The target was a CRAL-TRIO domain-containing protein from a viral metagenome.

Target sequence: MNGIIVDKNIMTIDIITLLNLRSNNISDNTIINHISSFLQSINVLIINIGKTLTISKIEKNLSFIKKIAIMFYSFQDLNIKSCKLINTPSSFSSIFKFVKPLLTKNALDVIEFEAAPKSECLF

Starting nanobody (VHH), numbered sequentially along the chain: QVQLVESGGGLVQAGGSLRLSCAASGSISNVLAIGWYRQAPGKQRELVAAIILDDDPLYADSVKGRFTISRDNAKNTVYLQMNSLKPGDTAVYYCNLFRKVGDENERYWGQGTQVTVSS

Folding the sequences together gives this model.
Amino acid sequence: MNGIIVDKNIMTIDIITLLNLRSNNISDNTIINHISSFLQSINVLIINIGKTLTISKIEKNLSFIKKIAIMFYSFQDLNIKSCKLINTPSSFSSIFKFVKPLLTKNALDVIEFEAAPKSECLF
Amino acid sequence: QVQLVESGGGLVQAGGSLRLSCAASGSISNVLAIGWYRQAPGKQRELVAAIILDDDPLYADSVKGRFTISRDNAKNTVYLQMNSLKPGDTAVYYCNLFRKVGDENERYWGQGTQVTVSS
């Protein structure tokens, strides 16, 4: 599926590409099913945020983003050892506030940021 | 505190049907996801069906068209209607509930109910 790359134990998710799939009539459940089929076999997650991602784009897609986060949390037996966020925009701390309530404290401990931004990283 | 109690499992012939129930006890609020998982001997636990944020149900490809998840919010109960059962559906079926209380996320699992499908 465009926007999701699995290579052995590493899954890469391109957020902007996934949001564009929704705009092109791909159902949320089709995307979620595809991701969920790999969750038992991966232990590294790379999330490509995208420098052009805006708060407006996130707000328009917030229910889908919450469903993705809840799906990852619902799999309590996941072996995710590392979660890296790359290409984060300057507004990312505000974006993360919409998603943060859906993450466990344990998931927050494994999240890494590219280019350690200032106080806007909050974590 | 929340407790989940599954029921409705048992032995059934291939092609048969079962209806699983999962009753949640206690005060239930802010449920974000509820669903059914299964684990066959020697295999990892896998998602069967779920309802996330009260959206349309999500199904594993192996059960799509045969299984139906539904929820009765008044009774705090989720159901799994399993039709056209196959021997490959033999597993322990677990109910799972995920909710938010204040700033904390809470996950609950039932103890499981055995489903055995004979050929």

All structures and binding outcomes here were computed, and none was measured.

L32V, in the binder's CDR1, made predicted binding worse, so the starting design remained the current lead. Leu32 had rested against target Ile70, whereas the valine variant could not be placed with confidence. The shorter, branched side chain may have reached that hydrophobic surface less well.

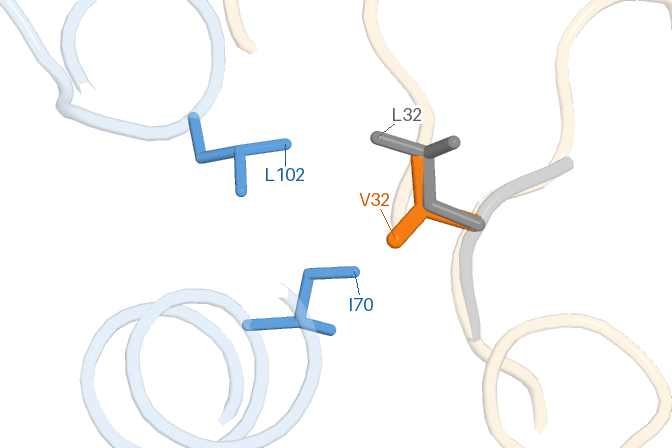
L32V laid onto the earlier design's pose near target Ile70 and Leu102, with the old side chain gray, the new one orange and target residues blue. The close-ups each come from a single predicted structure, whose polar contacts are dashed; the text follows the consensus of the predictions, so the two can differ.

D56L, in CDR2, raised predicted affinity and gave a new current lead. Asp56 had only grazed target Asn29, while Leu56 packed against Asn29, Ile32 and Lys67. Leucine plausibly suited the isoleucine and the lysine's hydrocarbon stem better than a carboxylate did. The pose also shifted: binder Tyr37 moved from target Phe75 to Ser74 and Gln76, binder Leu58 left target Asn29 and Ile32, and binder Glu46 approached the like charge of target Asp77.

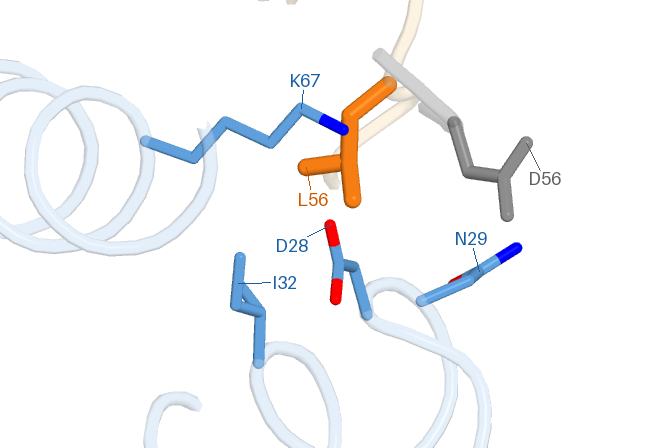
D56L, with the old binder laid onto the new pose, beside target Asp28, Asn29, Ile32 and Lys67.

With L32G/K100S installed, the binder was predicted to be about equivalent to the current lead, and the pair was not kept. Gly32 barely reached target Ile70, and Ser100 in CDR3 lost the lysine's contact with target Thr104. Binder Tyr37 left target Ser74, but binder Phe98 picked up Ile70, perhaps offsetting the losses.

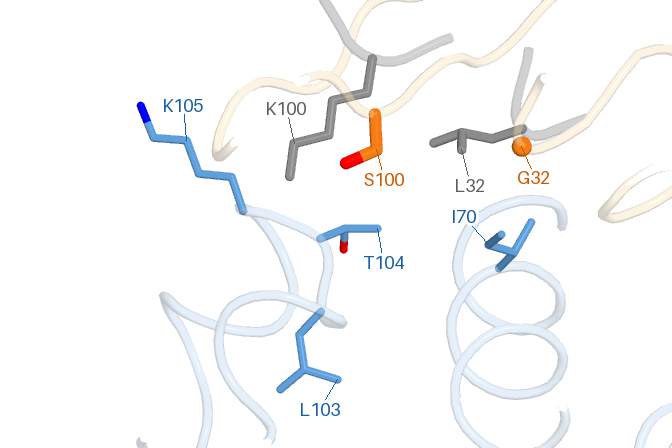
L32G/K100S with target Ile70, Leu103, Thr104 and Lys105.

Given F98L in CDR3, the variant was expected to roughly equal the current lead, which stayed in place. Leucine lay against target Tyr73 as phenylalanine had, suggesting that this contact did not need an aromatic ring. Binder Tyr37 again lost its packing against target Ser74.

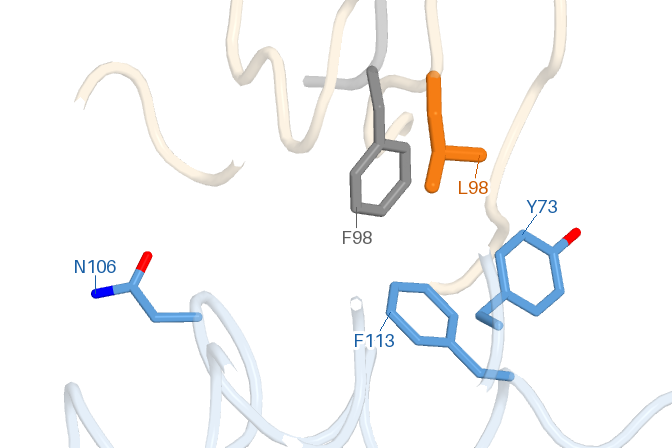
F98L with target Tyr73, Asn106 and Phe113.

D55E/D103F made little difference to predicted binding and was not carried forward. In CDR2, Glu55 preserved the salt bridge to target Lys67 and added packing against it. In CDR3, Asp103 had no stable partner, and phenylalanine only brushed target Lys105. Binder Tyr37 came off target Ser74 here too.

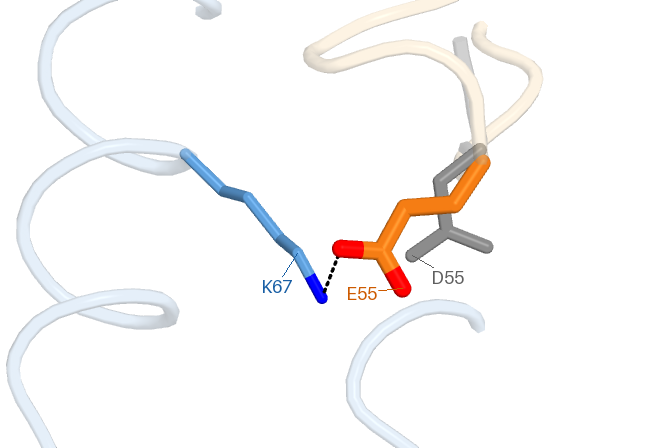
D55E with target Lys67.

L53F, in CDR2, sent predicted affinity sharply down and was dropped. Leu53 had packed against target Ile70, and no reliable pose emerged with phenylalanine. The rigid ring may have been a poor match for the shape of that helical surface.

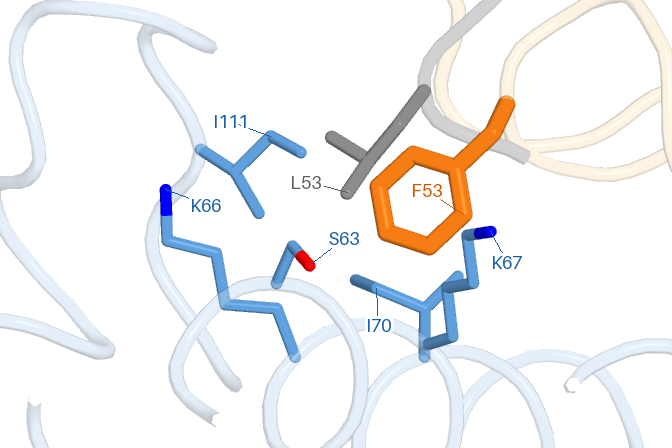
L53F with target Ser63, Lys66, Lys67, Ile70 and Ile111.

With L53V installed, the binder was predicted to be far inferior, so Leu53 stayed. Its contact with target Ile70 again gave way to an uncertain placement. Since both larger and smaller hydrophobic residues had failed, the site probably depended on leucine's particular length and branching.

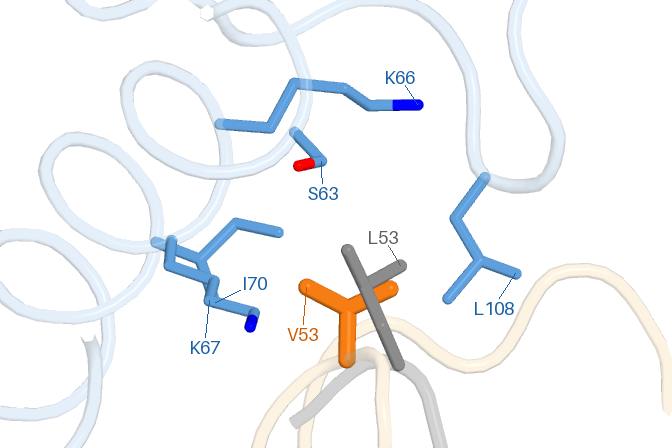
L53V with target Ser63, Lys66, Lys67, Ile70 and Leu108.

Given P57Y/R107P, the variant was expected to surpass the current lead, and it took over that role. In CDR2, Pro57 had only skimmed target Asn29 and Asn33, whereas Tyr57 formed backbone hydrogen bonds to both. Binder Asp55 gained one to Asn29 as well. In CDR3, Pro107 retained little of the arginine's packing against target Tyr73, and binder Leu58 lost target Phe75. Removing proline frees a backbone NH and relaxes the chain, which may have helped at position 57, but neither replacement was tested alone.

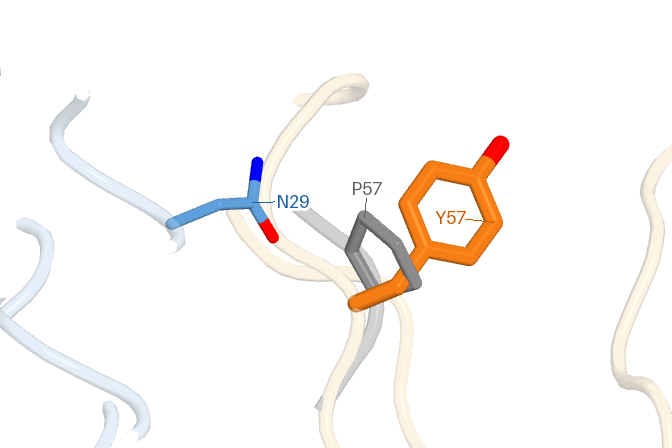
P57Y with target Asn29.

L56F/F98W made predicted binding much worse and was discarded. Phe56 kept the leucine's target partners, Asn29, Ile32 and Lys67, and added Asn33, while Trp98 stayed on target Tyr73. However, the backbone hydrogen bonds from binder Asp55 and Tyr57 to target Asn29 and Asn33 disappeared. Extra bulk may have displaced CDR2, though either replacement could have been responsible.

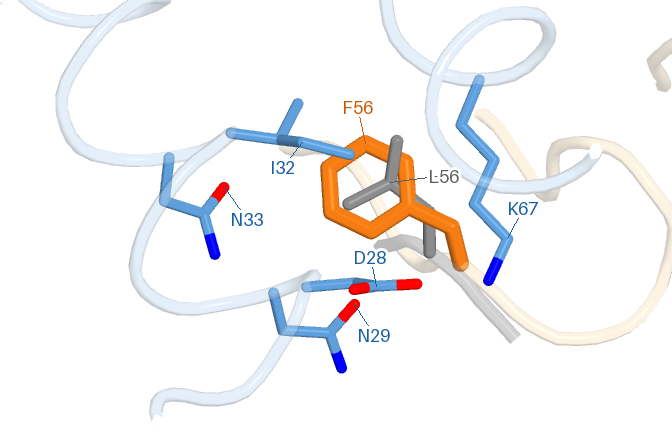
L56F with target Asp28, Asn29, Ile32, Asn33 and Lys67.

For A33V/D55Y, predicted affinity fell steeply, and the current lead stood. Ala33 in CDR1 had lightly touched target Ile70, and Asp55 had supplied a salt bridge to target Lys67 and a backbone hydrogen bond to Asn29. The variant had no dependable pose. Losing the negative charge was a plausible cause, but its effect could not be separated from that of Val33.

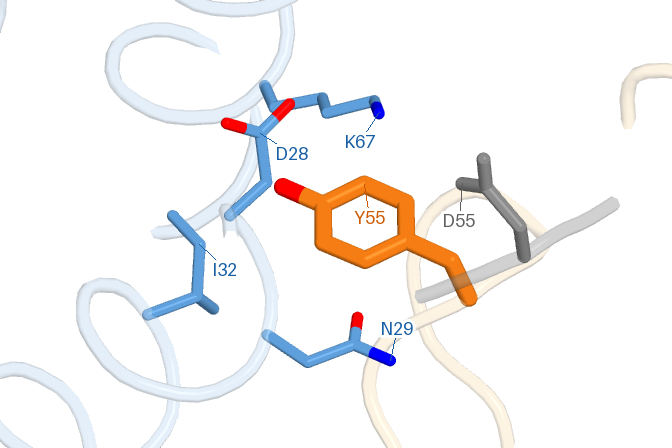
D55Y with target Asp28, Asn29, Ile32 and Lys67.

With F98L/N105P installed in CDR3, the binder was predicted to be superior and became the current lead. Leu98 maintained the contact with target Tyr73. Position 105 traded a hydrogen bond to the backbone of target Pro101 for packing against the same tyrosine. Proline rings often sit well on aromatic faces, and because F98L alone had been neutral in an earlier lead, Pro105 was the likelier source of the gain.

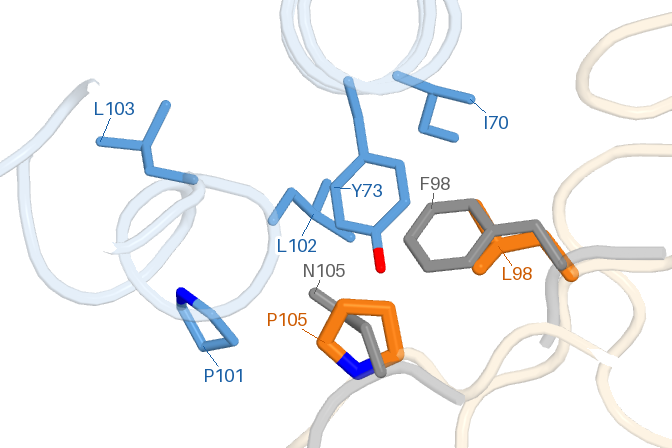
F98L/N105P with target Ile70, Tyr73, Pro101, Leu102 and Leu103.

Given L53I/L98G, the variant was expected to fall far short of the current lead and was set aside. Ile53 touched target Lys66, Lys67 and Ile70, just as leucine had. Gly98 lost target Tyr73, as did binder Pro105, and binder Trp109 left target Gln76. New contacts from binder Val101 to target Ile70 and Leu102 did not compensate. Uncovering Tyr73 may have been costly, although position 53 had already proved sensitive to shape.

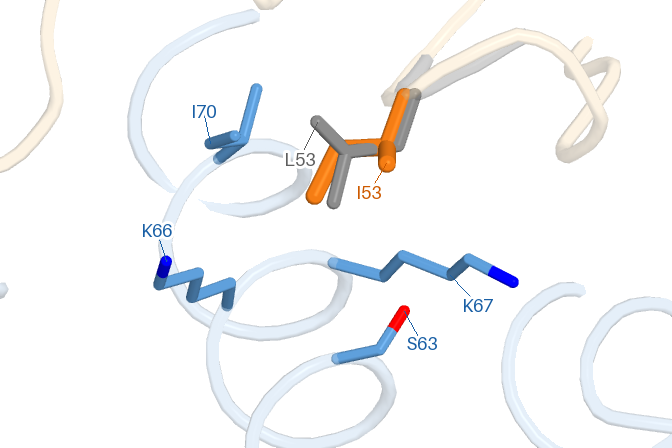
L53I with target Ser63, Lys66, Lys67 and Ile70.

A33M/L58W weakened predicted binding and was not retained. Met33 packed against target Ile70, which alanine had barely reached. Trp58 exchanged the leucine's contact with target Met71 for Ser36 and Phe75, hydrogen bonding to the serine. Meanwhile, binder Ile52 also lost Met71, and binder Asp55 and Tyr57 lost their backbone bonds to target Asn29. The larger side chains seemed to gain contacts at the expense of more useful ones.

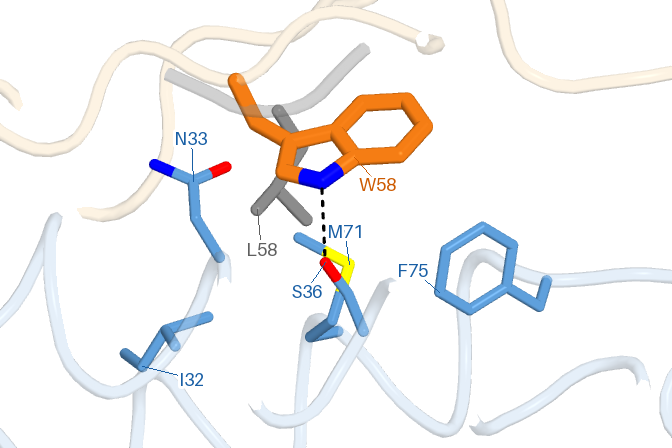
L58W with target Ile32, Asn33, Ser36, Met71 and Phe75.

Y57L lowered predicted affinity, so Tyr57 was kept. Leu57 held the backbone hydrogen bond to target Asn33, but both it and binder Asp55 lost theirs to Asn29. Added packing by binder Leu47, Asp55 and Leu58, against target Ser74, Lys67 and Phe75 respectively, did not make up the difference. The tyrosine side chain may therefore have helped to position the loop's backbone.

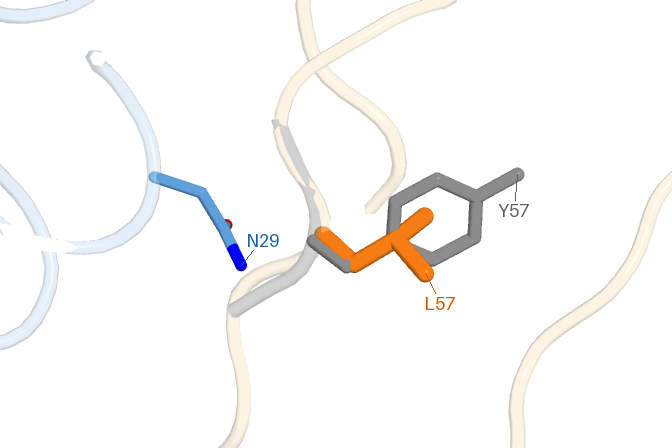
Y57L with target Asn29.

With I52Q/L56Y installed in CDR2, the binder was predicted to be far inferior, and the pair was rejected. Ile52 had lain against target Lys67, Ile70 and Met71, and Leu56 against Asn29, Ile32 and Lys67. The variant could not be confidently positioned. Added polarity and bulk probably suited this largely hydrophobic patch poorly, though the share of each replacement was unknown.

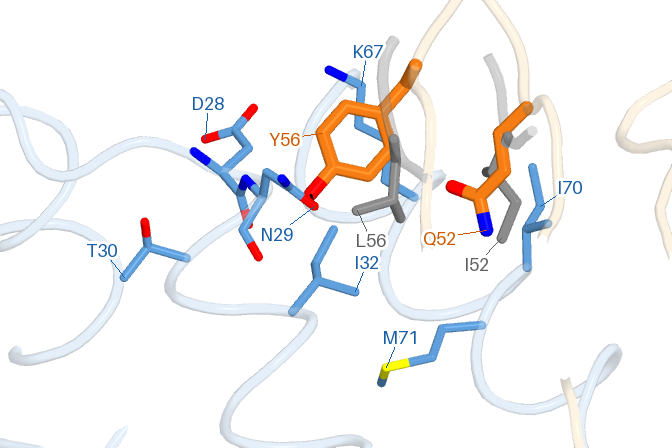
I52Q/L56Y with target Asn29, Ile32, Lys67, Ile70 and Met71 among the residues drawn.

The best design overall carried D56L/P57Y/F98L/N105P/R107P. It was predicted to bind far better than the starting nanobody, with moderate confidence in its modelled interface.

Final sequence: QVQLVESGGGLVQAGGSLRLSCAASGSISNVLAIGWYRQAPGKQRELVAAIILDDLYLYADSVKGRFTISRDNAKNTVYLQMNSLKPGDTAVYYCNLLRKVGDEPEPYWGQGTQVTVSS

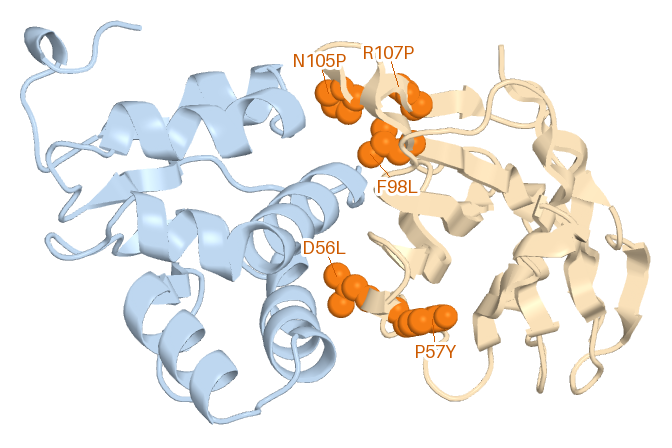
The whole final complex, with the target pale blue, the binder pale orange and side chains that differ from the start as orange spheres.

The predictions favored a binder whose CDR2 presented medium-sized aliphatic side chains to the target's helices: Ile52 and Leu53 against target Lys67 and Ile70, Leu56 against Asn29, Ile32 and Lys67, and Leu58 against Met71. They also favored an acidic residue at binder position 55, paired with target Lys67, and tyrosine at 57, with backbone hydrogen bonds to target Asn29 and Asn33. In CDR3, the preferred arrangement put nonpolar Leu98 and Pro105 on target Tyr73. Framework residues Tyr37, Arg45, Leu47 and Trp109 covered target Ser74 to Gln76 but were never varied.

The predictions disfavored valine at binder position 32, leucine at 57 and every tested alternative to Leu53. On the less certain evidence of paired replacements, they also argued against aromatic residues at 55 or 56, a polar residue at 52, added bulk at 33 and 58, and glycine or tryptophan at 98. Extra packing did not improve predicted binding when it cost the backbone hydrogen bonds to target Asn29.